How does a binder grip a surface where greasy side chains sit right beside acidic ones? Covering the hydrophobic groups is favorable, but taking water away from a carboxylate has a cost. That is the problem at this site on 2-C-methyl-D-erythritol 4-phosphate cytidylyltransferase from a Planctomycetota bacterium.

The target's sequence is: MTADTAAVLVAAGQGRRMGGMNKALLRLGGRPVLEYSLRTLRESPSIGRILLVMNAFDLERLAAEWQTDPMTLGADEVVAGGEERWLSSRNGCEAAAKSALPYLLVHDAARPLLQAKDLESVLAAARKSGAALAAEPLSDTLKQSCSDTRVQSTVPREGLWRAQTPQVARMQWMLQAFSSWNTATDGLPTDESMMLERIGHPPELVPCQGPNFKITLPRDLLLAEALMRDSAVVDFGS

The binder, a 114-residue nanobody, starts as: QVQLVETGGGLVQPGGSLRLSCTASGFTFSEKGMTWYRQAPGKQRELVAVILSGGVSGNYTDSVRGRFTISRDNTKNMVYLQMNSLKPEDTAVYYCNVLGSNSWGQGTQVTVSS

Every structure and every effect on binding here comes from computation, with nothing measured. Residues are numbered sequentially along each chain, not by an antibody scheme. Each variant is built on and compared with the baseline, the best design so far.

What happens when L52F, N59V and L99N are made together? In the binder's CDR2 loop, Leu52 rests on target Pro70 and Met71, and Asn59 grazes target Ala80. In CDR3, Leu99 lies against target Leu59, Glu60 and Ala63. The variant is predicted to bind far worse and has no reliable placement on the target. Losing a hydrophobic side chain at 99 could be responsible, but the three effects cannot be separated.

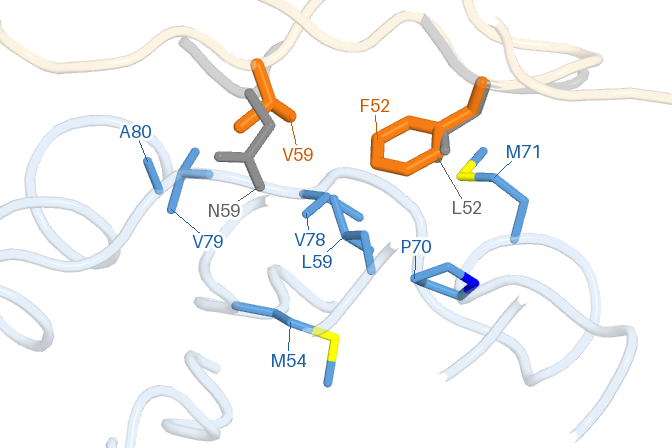
L52F and N59V are laid onto the baseline pose near target Pro70, Met71 and Ala80, with old side chains gray, new ones orange and target residues blue. The close-ups each come from a single predicted structure, whose polar contacts are dashed; some don't hold up in repeat predictions, and the text doesn't count them.

How about L52P, N59D and L99W, which replace the same two packed leucines and lightly touching asparagine? The modelled interaction gets much weaker, and no trustworthy complex emerges. Proline may distort CDR2, aspartate adds charge near an acidic surface, and tryptophan may be too large.

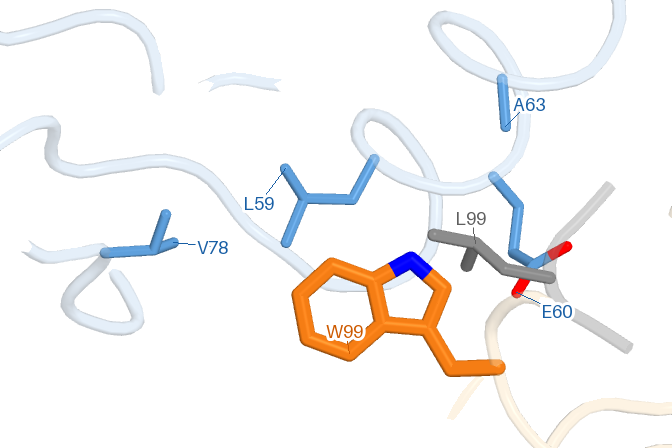
L99W is shown with target Leu59, Glu60, Ala63 and Val78.

What do V50I, G58L and L99I do? Binder Val50 touches target Leu59, Gly58 brushes target Val78, and Leu99 sits on the helix carrying target Glu60. This is a far poorer predicted binder, with no dependable pose. Added bulk or altered branching might spoil the fit.

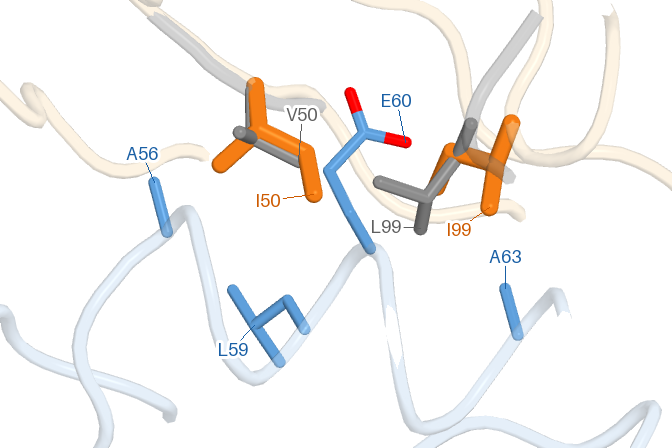
L99I and V50I are overlaid on the baseline pose beside target Ala56, Leu59, Glu60 and Ala63.

What is the effect of G100S alone? Binder Gly100 hydrogen-bonds through its backbone to target Glu60. Predicted binding is much worse, and the nanobody's position becomes uncertain. Serine could in principle make the same bond, so the loop may need glycine's small size or unusual backbone freedom.

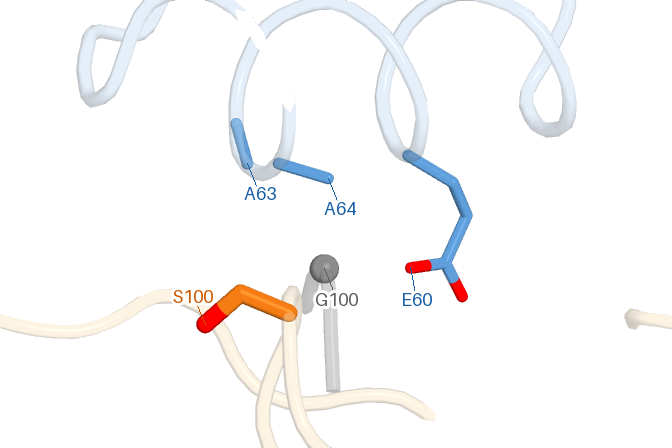
G100S is placed on the baseline pose near target Glu60, Ala63 and Ala64.

How does G100N, a larger polar replacement for that hydrogen-bonding glycine, compare with the baseline? It too is a much poorer predicted binder, without a convincing pose. Whatever bonds the amide could offer apparently do not make up for losing glycine.

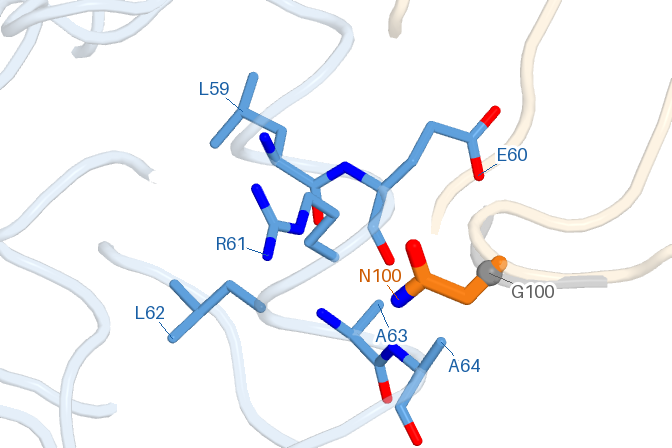
G100N is overlaid on the baseline pose along target residues Leu59 to Ala64.

What does a positive charge do at binder position 99? L99K replaces the leucine lying across target Leu59, Glu60 and Ala63. The modelled interaction weakens sharply, leaving no clear binding mode. Despite the nearby acid, this spot probably suits leucine's compact hydrocarbon better than a charged amine.

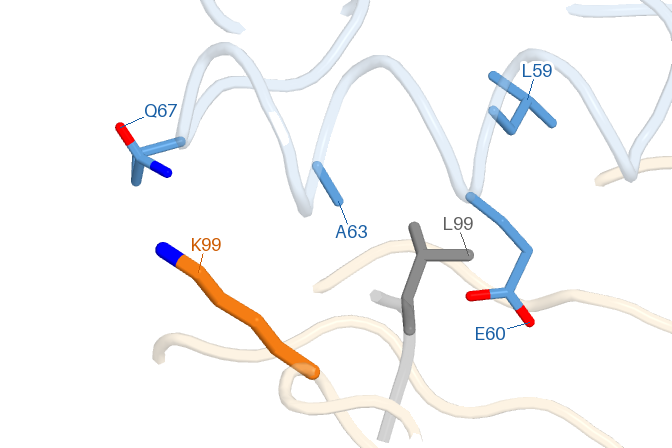
L99K is set on the baseline pose with target Leu59, Glu60, Ala63 and Gln67.

And T35V, in CDR1? Binder Thr35 only grazes target Glu60, and valine keeps its shape while trading a hydroxyl for a methyl. The variant is predicted to bind far worse and cannot be placed reliably. So slight a contact hardly explains this, though the carboxylate may prefer a polar neighbor.

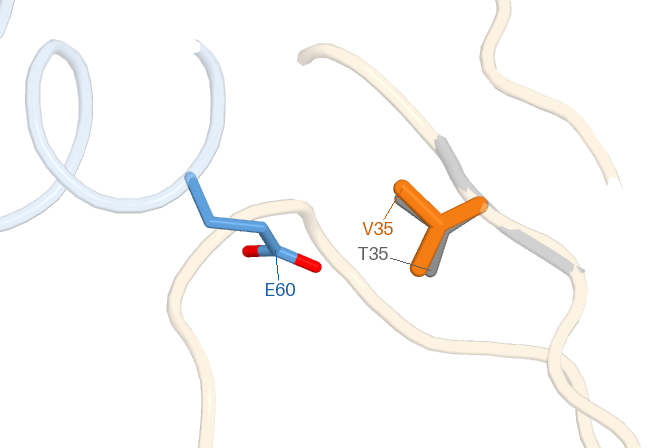
T35V is laid onto the baseline pose next to target Glu60.

What comes of combining N59E, L99W and G100L? These replace the binder's light touch on target Ala80, its leucine against the helix, and its glycine bonded to target Glu60. Predicted binding falls steeply, with no credible complex. Two bulky neighbors in CDR3 may crowd the helix, although the added acid could also contribute.

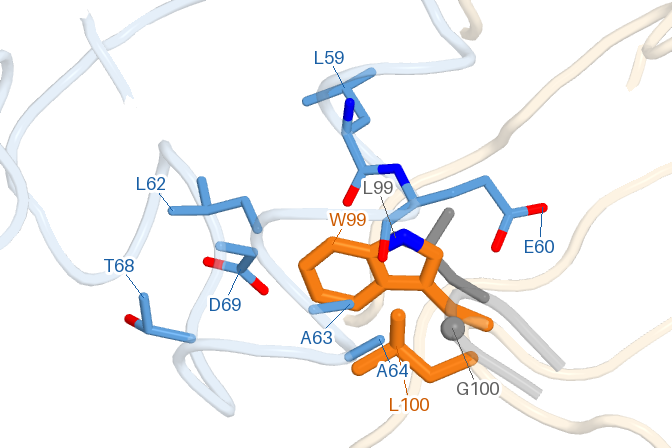
L99W and G100L are superimposed on the baseline pose near target Leu59, Glu60, Ala63 and Ala64.

How does G100M fare, with a flexible, nonpolar side chain at the residue whose backbone meets target Glu60? The modelled interaction is again far weaker and its geometry unresolved. Serine, asparagine and methionine now share an outcome, suggesting that the difficulty lies in having a side chain here at all.

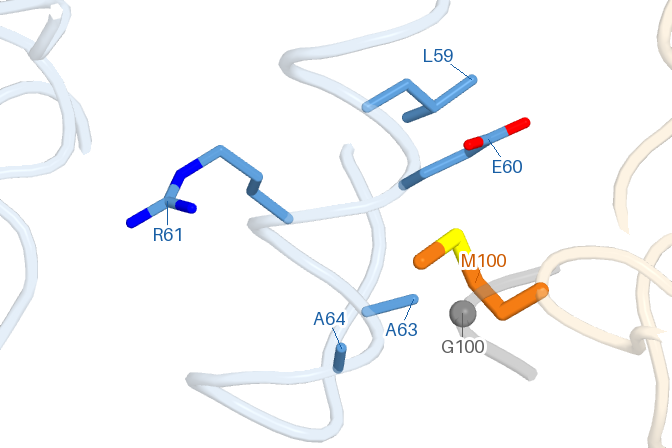
G100M appears with target Leu59, Glu60, Arg61, Ala63 and Ala64.

What about K32R, L52Q and V56G? Binder Lys32 has no consistent partner, while Leu52 covers target Pro70 and Met71, and Val56 also leans on that methionine. The result is a much poorer predicted binder with no settled pose. Stripping hydrophobic cover from target Met71 is one plausible cause.

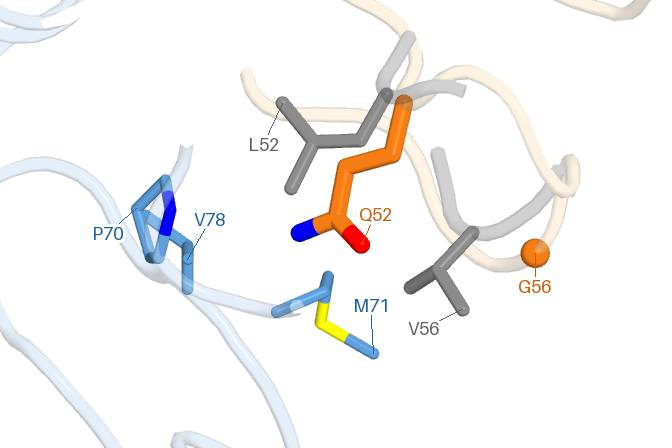
L52Q and V56G are mapped onto the baseline pose beside target Pro70, Met71 and Val78.

Where do S53F, G100S and S101T lead? Binder Ser53 hydrogen-bonds to target Asp69, while Gly100 bonds to target Glu60 and Ser101 skims it. The variant is predicted to bind much worse, and its placement is unreliable. G100S had a similar effect alone, so little can be learned about the other two substitutions. The starting design is still the baseline.

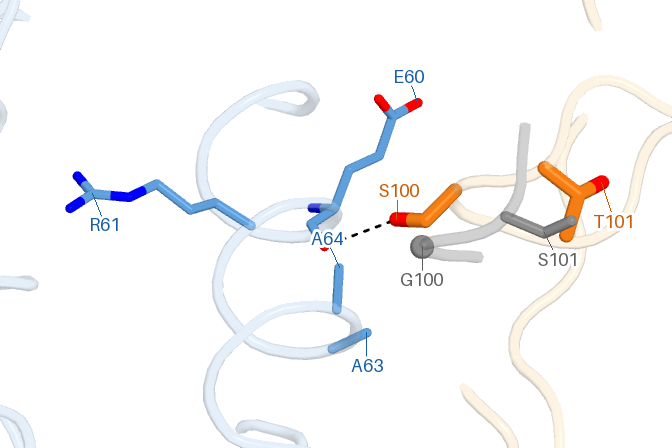
G100S and S101T are shown with target Glu60, Arg61, Ala63 and Ala64.

What happens with T35K, S57F and S101R? Binder Thr35 and Ser101 both lightly touch target Glu60, and Ser57 has no regular contact. This variant is predicted to bind better, and all three substitutions enter the baseline.

Lys35 lies against target Glu60 and forms a salt bridge with it, Phe57 rests on target Val78, and Arg101 only brushes the glutamate. Elsewhere, binder Leu52 gains contact with target Leu59, while binder Tyr37 loses its hydrogen bond to target Glu60. Pairing the carboxylate with a positive charge and covering a nonpolar strand residue are both reasonable sources of the gain, but neither is tested alone.

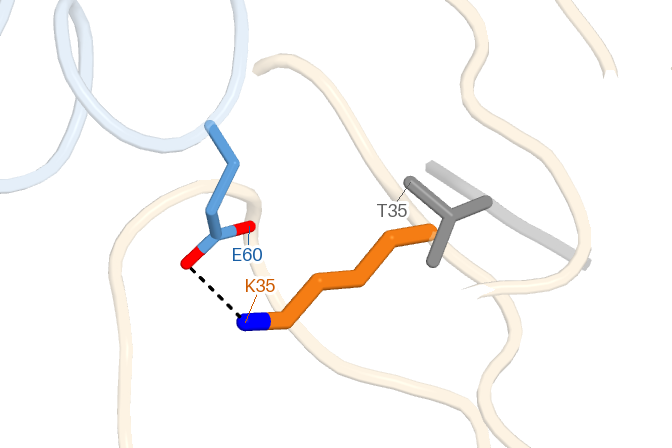
T35K is shown beside target Glu60.

What does S53H do on this new baseline? The binder's serine hydrogen-bonds to target Asp69. The modelled interaction gets stronger, and the substitution is kept. His53 preserves that bond, while binder Asn59 now nestles against target Asn55 and Ala80 and hydrogen-bonds to the backbone of target Ala56. Histidine may reach the aspartate in a way that lets the rest of CDR2 settle more closely.

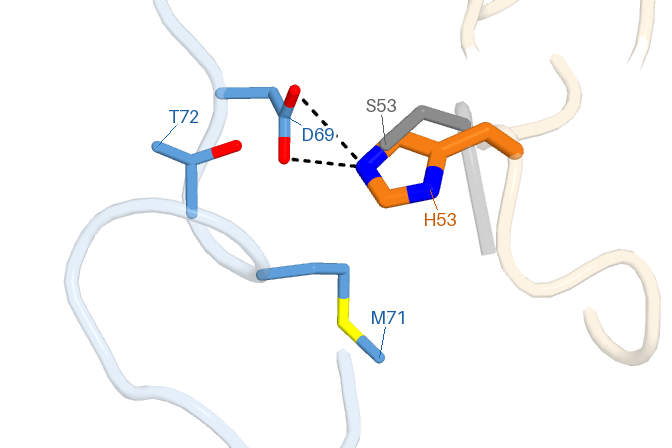
S53H is drawn with target Asp69, Met71 and Thr72.

How does L52M change things? In the current baseline, binder Leu52 touches target Met71 and Val78. The variant is a better predicted binder and becomes the baseline. Met52 keeps the contact with target Val78 and trades Met71 for Leu59 and Asp69. Its longer, unbranched chain probably follows this surface more easily while staying hydrophobic.

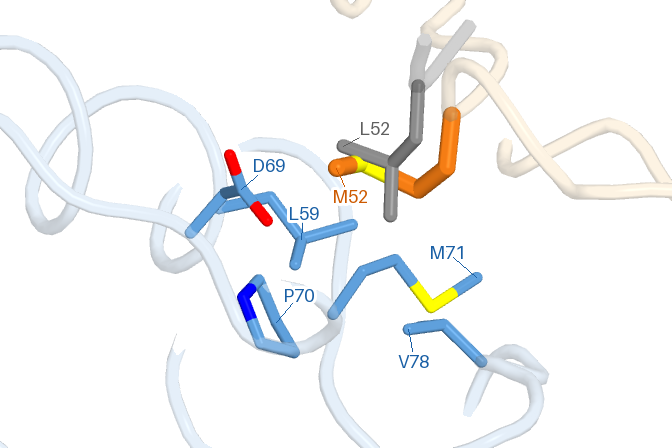
L52M appears among target Leu59, Asp69, Pro70, Met71 and Val78.

What if R101S restores the original serine? By now, binder Arg101 makes no persistent contact with the target. Predicted binding is essentially unchanged, so the baseline keeps arginine. Ser101 just grazes target Glu60. Arginine seems to add little here, which points toward T35K, S57F or both as the source of the earlier gain.

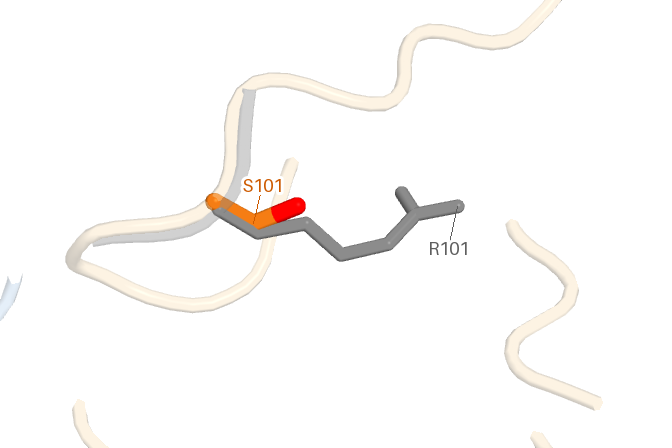
R101S is shown with no target residue close enough to draw.

The best design overall carries T35K, L52M, S53H, S57F and S101R. It is predicted to bind far better than the start, and its interface is modelled with confidence.

Its sequence is: QVQLVETGGGLVQPGGSLRLSCTASGFTFSEKGMKWYRQAPGKQRELVAVIMHGGVFGNYTDSVRGRFTISRDNTKNMVYLQMNSLKPEDTAVYYCNVLGRNSWGQGTQVTVSS

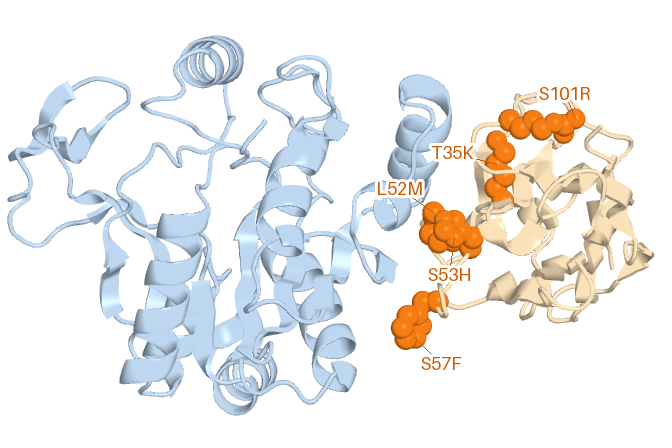
The whole final complex has the target in pale blue and the binder in pale orange, with side chains that differ from the start as orange spheres.

The predictions favor a binder that gives the target's acids polar partners and covers the hydrophobic surface around them. At target Glu60, that means a positive side chain at binder position 35 and a backbone hydrogen bond from Gly100, with Leu99 lying along the same helix. At target Asp69, it means a hydrogen-bonding residue at binder position 53, where histidine outperforms serine and also touches target Met71 in the final model.

Nonpolar binder residues supply most of the remaining contact: Leu47 on target Ala56 and Phe57, Val50 and a flexible Met52 on target Leu59, and the binder's own aromatic Phe57, which ends up against target Glu77 and Val79. Binder Asn59 adds hydrogen bonds to the backbone of target Met54 and Ala56, while position 101 accepts either serine or arginine.

The predictions argue most clearly against replacing the binder's Gly100, or putting lysine at 99 or valine at 35. Other replacements for Leu99, and phenylalanine, proline or glutamine at 52, appear only in poorly performing combinations, so the case against each is less certain.